# Nanobody replacements against ribose-5-phosphate isomerase B

The target is ribose-5-phosphate isomerase B from Gemmatimonadota: MAHPGERIPIASDHAGFELKERLRTVLSEMGYSVDDIGTHSTASTDYPDYAHPLSQQVSDGAVQRGVLLCGTGLGMSYVANRYPGVRAAVSWSPEIAALARKHNDANVLVLPARFVSDEDAIAILRTWLETPFEGGRHQGRVAKIEQTNEHGDDTPGSGA

The starting nanobody, numbered sequentially along its chain, is: QVQLVESGGGLVQPGGSLRLSCAASGISFLLSKVGWYRQAPGKQRELVARSYSTGSTSYADSVKGRFTISRDNDKSTVYLQMNSLKPEDTAVYYCNIITYDDETDEDIHSWGQGTQVTVSS

All structures and binding effects described here come from computational prediction, not from laboratory measurement.

## Round 1: D to Q at position 105

The binder's D105, in CDR3, lies against target H14 and hydrogen-bonds to it. In brief, what is the expected effect of Q here?

Binding is expected to stay about the same, so the starting design remains the parent. Q105 only grazes target H14 and S44, which suggests that the original hydrogen bond contributes little in this setting.

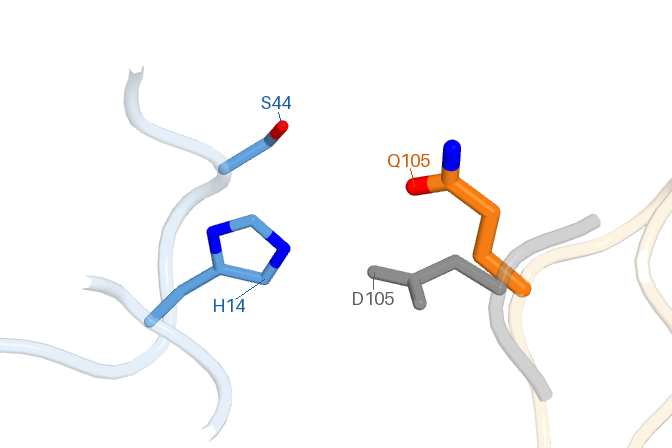
D to Q at position 105 near target H14 and S44, with the old side chain gray, the new one orange and target residues blue. Only one of the repeated predictions is pictured each time, with dashes for its possible hydrogen bonds; the description keeps to bonds found in a majority of the models.

## Round 2: D to Q at position 107

The binder's D107, also in CDR3, forms a salt bridge with target R114. What's the binding verdict on Q?

Unfavorable: predicted binding weakens, and the parent stays. The variant has no reliable docked position. Glutamine can hydrogen-bond but carries no charge, so losing the salt bridge is the likely cause.

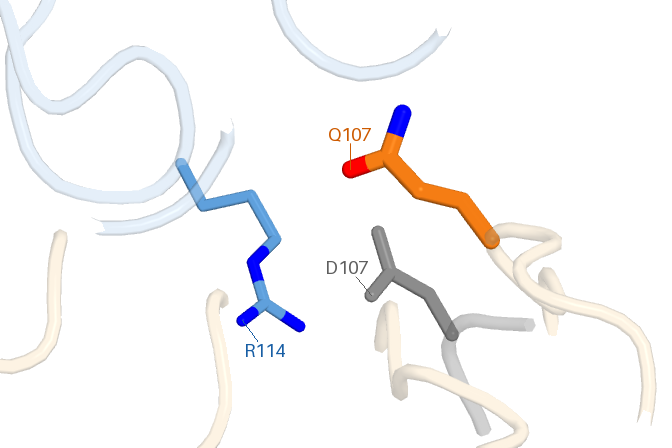
D to Q at position 107, with target R114.

## Round 3: S to A at position 56, S to T at position 58, Y to K at position 100

In CDR2, S56 rests on target V116 and hydrogen-bonds to S117 and D120, while the binder's S58 just brushes S117. In CDR3, Y100 lies against target R114. Does predicted binding drop with these replacements?

Yes, it drops, and the parent is kept. The binding geometry becomes uncertain. Alanine lacks serine's hydrogen-bonding hydroxyl, and lysine brings positive charge toward R114; either could be responsible.

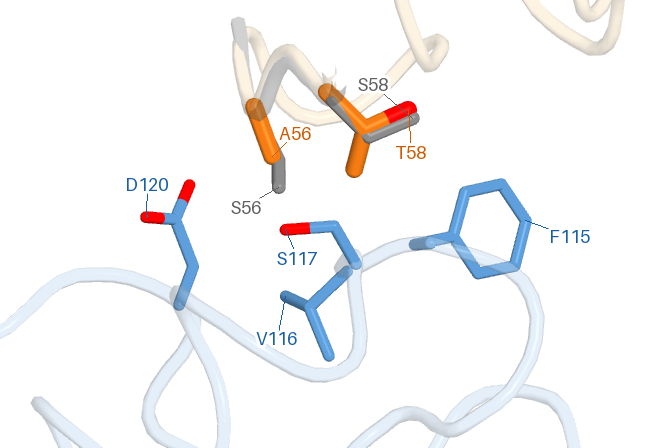
S to A at position 56 and S to T at position 58, overlaid on the parent's pose near target residues F115 to S117 and D120.

## Round 4: T to I at position 57, S to A at position 58

The binder's T57 hydrogen-bonds through its backbone to target S117, which the neighboring S58 touches lightly. What is expected of this CDR2 pair?

It is expected to enhance binding, and it becomes the parent. Both replacements remove a hydroxyl, yet I57 keeps the backbone bond and A58 the light touch. The contacts do not explain the gain, and neither replacement can be credited alone.

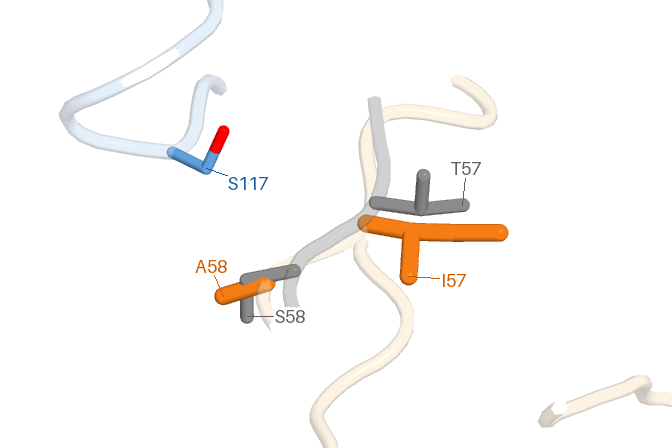
T to I at position 57 and S to A at position 58, beside target S117.

## Round 5: Y to M at position 52, Y to L at position 100

The binder's Y52, in CDR2, spreads across target R114, F115, V116 and S117, and its Y100 meets R114. What's the verdict on exchanging both rings?

Unfavorable: predicted binding is much weaker, so the parent stands. No dependable pose emerges. Flexible methionine may cover that loop less well than a flat ring does, though leucine could share the blame.

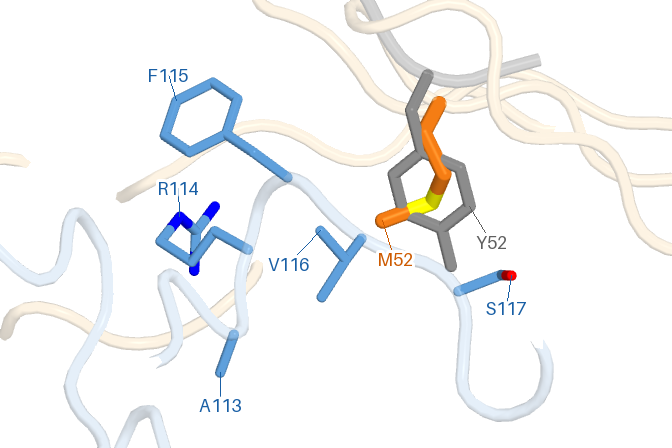
Y to M at position 52, against target residues A113 to S117.

## Round 6: S to G at position 56, Y to R at position 100

The binder's S56 contacts target V116 and bonds to S117 and D120, while its Y100 leans on R114. Judge this variant: does modelled binding drop?

Yes, steeply, and the parent is unchanged. The nanobody cannot be placed with confidence. Glycine gives up the hydroxyl and loosens the backbone, while the new arginine may repel R114.

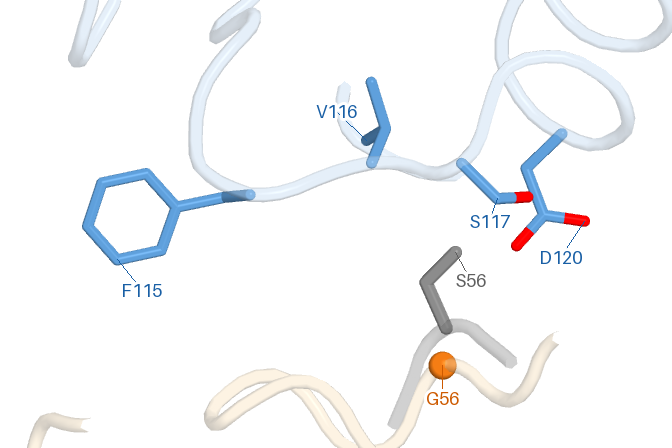
S to G at position 56, near target F115, V116, S117 and D120.

## Round 7: L to I at position 30, K to R at position 33

In CDR1, L30 has no lasting contact with the target, and K33 holds its positive charge near target R114. What effect is expected from these conservative replacements?

Essentially no effect on binding is expected, and neither is carried forward. I30 also makes no lasting contact. R33 lies against R114, but the like charges remain close, perhaps offsetting the added packing.

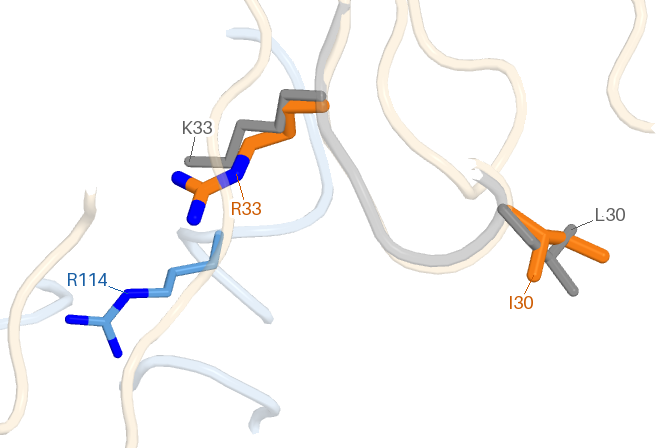
L to I at position 30 and K to R at position 33, with target R114.

## Round 8: K to Y at position 33, Y to L at position 52, S to Y at position 53

The binder's K33 is near target R114, its Y52 covers R114 through S117, and its S53 skims F115. What's the verdict here?

Unfavorable: binding is predicted to be far weaker, and the parent remains. The docking is uncertain. Losing the ring at 52 is one plausible cause, and crowding by the new tyrosines is another.

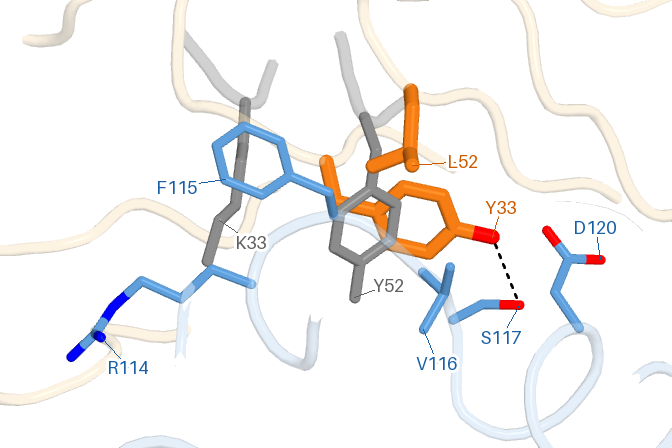
Y to L at position 52 and K to Y at position 33, near target residues R114 to S117 and D120.

## Round 9: S to P at position 53, Y to V at position 100, E to L at position 106

The binder's S53 scarcely reaches target F115, its Y100 sits against R114, and E106 in CDR3 has no persistent target contact. Does predicted binding drop?

No, it climbs sharply, and this variant becomes the parent. P53 now nestles against target F115, V100 keeps the contact with R114, and L106 settles on H14 and S44. The binder's T104 and D105 gain backbone hydrogen bonds to target S44 and H14, respectively. D105 also bridges to R114, though it nears the like-charged target D13, and the binder's I57 loses its backbone bond to S117.

Added nonpolar packing and a better-seated CDR3 probably outweigh those costs, but each replacement's share is unknown.

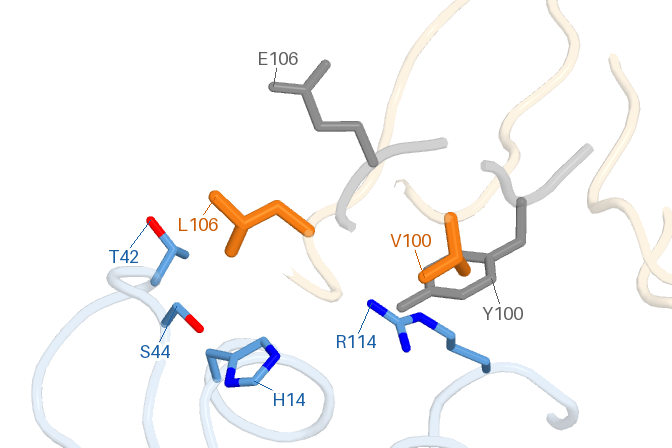
E to L at position 106 and Y to V at position 100, with target H14, T42, S44 and R114.

## Round 10: P to W at position 53, D to Q at position 105

The binder's P53 rests on target F115. Its D105 now packs against H14, hydrogen-bonds to H14 and R114, and forms a salt bridge with R114. What is the expected effect?

Binding is expected to diminish greatly, so the parent is retained. No trustworthy pose is found. Tryptophan may be too bulky. Q105 was tolerated in round 1, but it now removes a salt bridge that the starting design lacked.

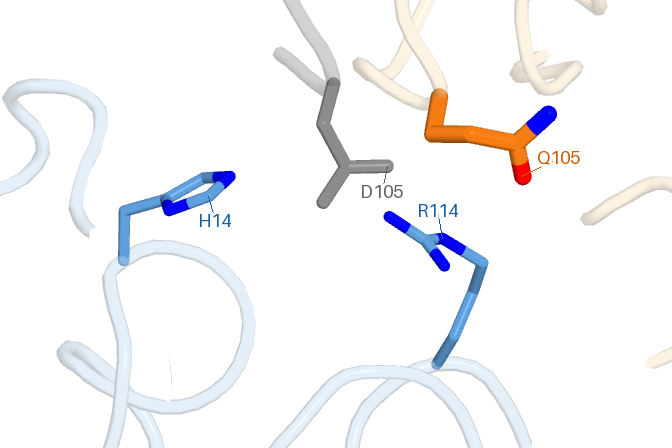
D to Q at position 105, beside target H14 and R114.

## Round 11: P to E at position 53, V to T at position 100, D to I at position 107

The binder's P53 meets target F115, while its V100 packs against R114 and D107 pairs with that arginine's charge. What's the binding verdict?

Unfavorable: modelled binding is much weaker, and the parent stays. The pose is unresolved. Losing the D107 salt bridge probably hurts, as in round 2, and the other replacements make two nonpolar contact residues polar.

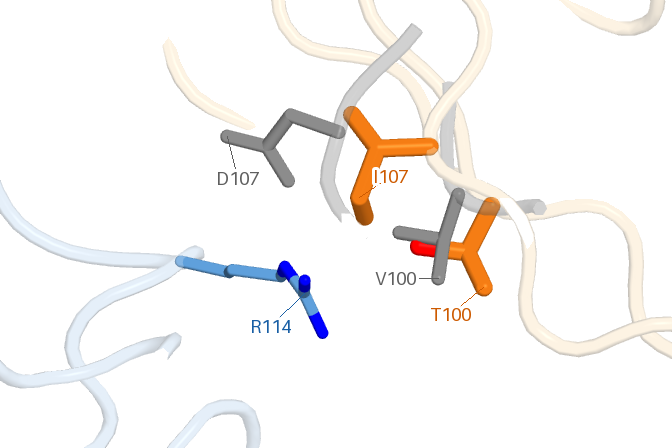
D to I at position 107 and V to T at position 100, overlaid on the parent's pose beside target R114.

## Round 12: S to T at position 56, A to M at position 58, D to L at position 105

The binder's S56 bonds to target S117 and D120, its A58 grazes S117, and its D105 engages H14 and R114. Does predicted binding drop?

Yes, it falls a long way, leaving the parent in place. The complex has no well-defined arrangement. Leucine cannot supply aspartate's salt bridge or side-chain hydrogen bonds. Threonine keeps a hydroxyl, but it and methionine add bulk that may not fit.

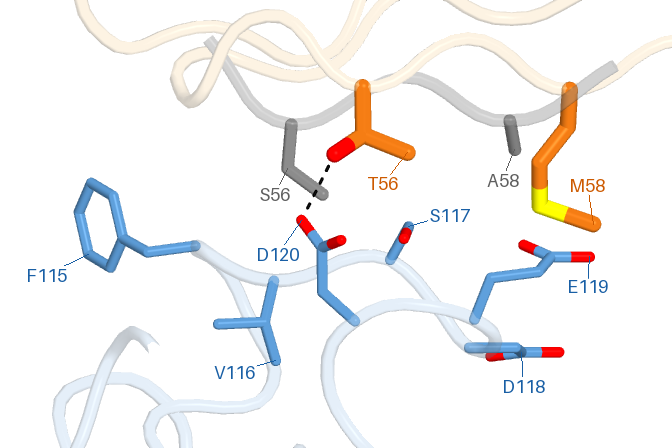
S to T at position 56 and A to M at position 58, along target residues F115 to D120.

## Round 13: K to R at position 33

In this parent, the binder's K33 makes only glancing contact with target R114. What should be expected from arginine alone?

It is expected to enhance binding, and the variant becomes the parent. R33 packs against R114 despite their like charges. Arginines can stack their flat guanidinium groups, and the nearby binder D105 and D107 may soften the repulsion. Round 7 could have differed because of its older CDR3 or the accompanying I30.

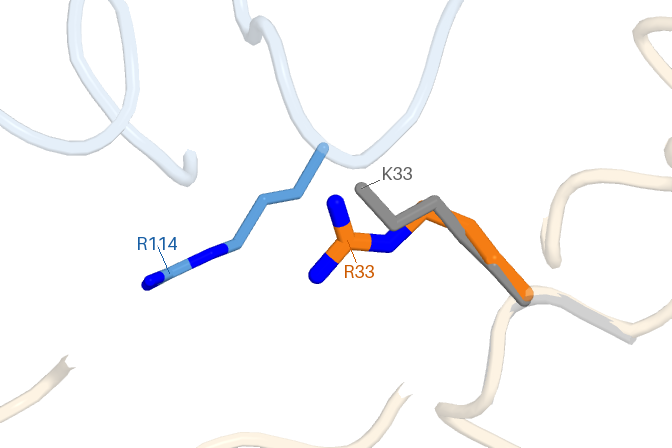
K to R at position 33, next to target R114.

## Round 14: S to G at position 56, V to I at position 100

The binder's S56 still contacts target V116, S117 and D120, and its V100 touches R114. What's the verdict on this pair?

Unfavorable: weaker predicted binding, so the parent is kept. G56 retains only a faint contact with D120. I100 still lies against R114, but the binder's Y52 no longer does. The lost serine hydrogen bonds are the likeliest cause, though the larger isoleucine may contribute.

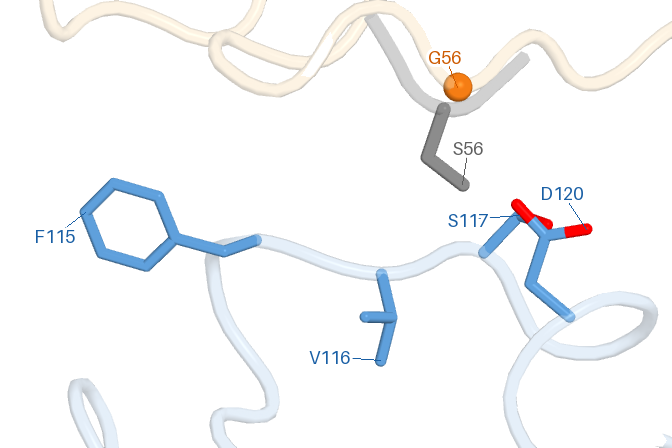
S to G at position 56, facing target F115, V116, S117 and D120.

## Round 15: R to L at position 33, Y to D at position 52, D to Q at position 105

The binder's R33, Y52 and D105 all contact target R114. Y52 also spans F115 through S117, and D105 bonds to H14. Does modelled binding drop?

Yes, it drops heavily, and the parent holds. No convincing pose appears. Removing a broad ring, the arginine packing and a salt bridge together probably leaves too little grip on R114.

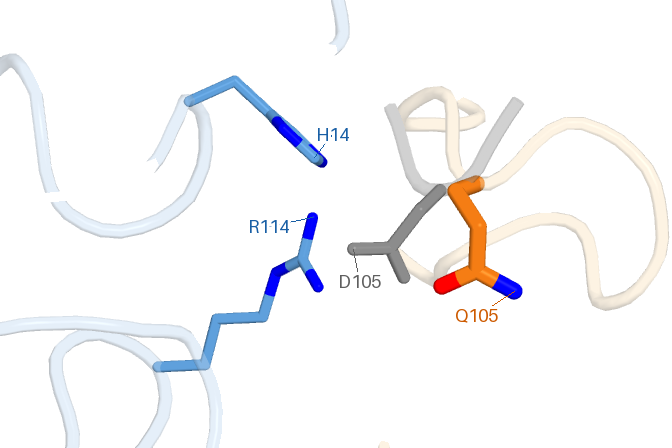
D to Q at position 105, overlaid on the parent's pose near target H14 and R114.

## Round 16: R to L at position 33, D to P at position 105

The binder's R33 lies against target R114, while its D105 holds H14 and R114 through backbone and side chain. What is the expected effect?

Binding is expected to weaken greatly, and the parent remains. The nanobody's placement is uncertain. Proline has neither a charge nor a backbone NH, so it may undo the bonding at 105, though L33 could also matter.

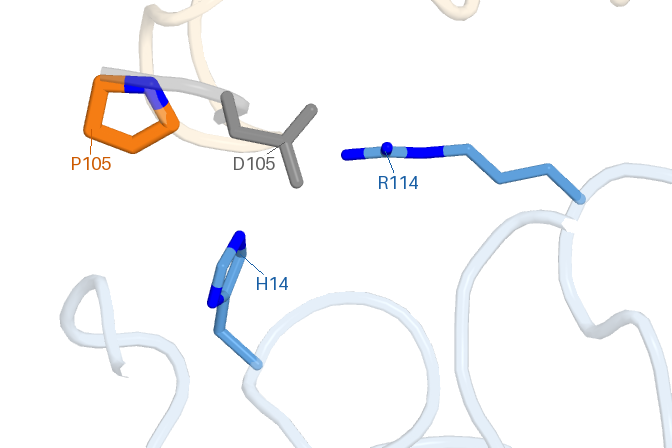
D to P at position 105, overlaid on the parent's pose with target H14 and R114.

## Round 17: Y to N at position 52, S to M at position 56, I to L at position 57

The binder's Y52 covers target R114 through S117, its S56 bonds to S117 and D120, and its I57 brushes S117. What's the binding verdict?

Unfavorable: predicted binding is far weaker, and the parent stands. N52 only skims F115 through S117, M56 touches V116 and D120 without hydrogen bonds, and L57 has no stable contact. CDR2 appears to lose both its broad packing and its polar anchor.

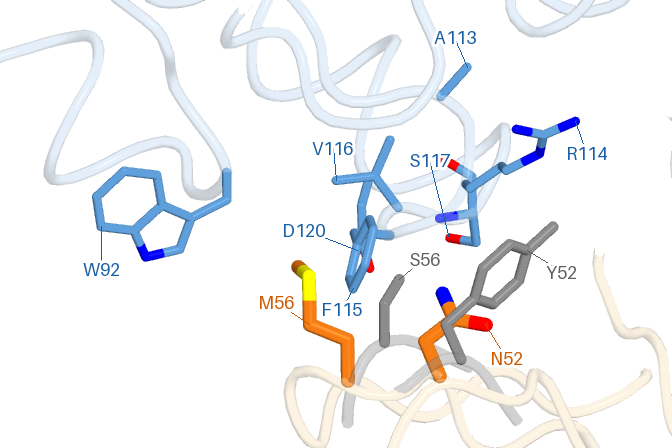
S to M at position 56 and Y to N at position 52, near target W92, residues A113 to S117, and D120.

## What the predictions favor

The best design comes from round 13 and also carries the replacements from rounds 4 and 9. It has a confidently modelled interface and is predicted to bind far better than the start.

Its sequence is: QVQLVESGGGLVQPGGSLRLSCAASGISFLLSRVGWYRQAPGKQRELVARSYPTGSIAYADSVKGRFTISRDNDKSTVYLQMNSLKPEDTAVYYCNIITVDDETDLDIHSWGQGTQVTVSS

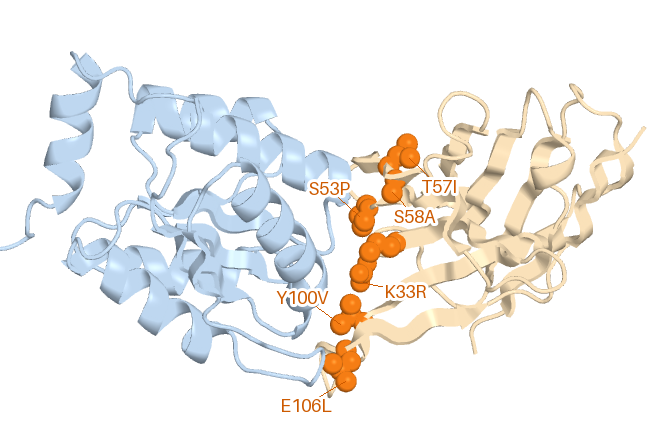
The final complex, with the target pale blue, the binder pale orange and side chains that differ from the start as orange spheres.

The predictions favor surrounding target R114 with acidic binder residues at 105 and 107, plus packing from R33, Y52 and V100. Along target F115 to D120, they favor a broad aromatic ring at 52, a compact proline at 53 and serine's small hydroxyl side chain at 56. The binder's T54 bonds to the F115 backbone and its framework K64 pairs with target E119, though neither is varied here. At target H14 and S44, the favored design combines nonpolar L106 with backbone bonds from positions 104 and 105.

The models argue against neutralizing D107, or D105 once it bridges to R114. They also disfavor variants that replace Y52 or S56, put a large or charged residue at 53, or bring positive charge to 100. Apart from D107, these warnings rest on combined replacements, so the blame on any one position is an inference.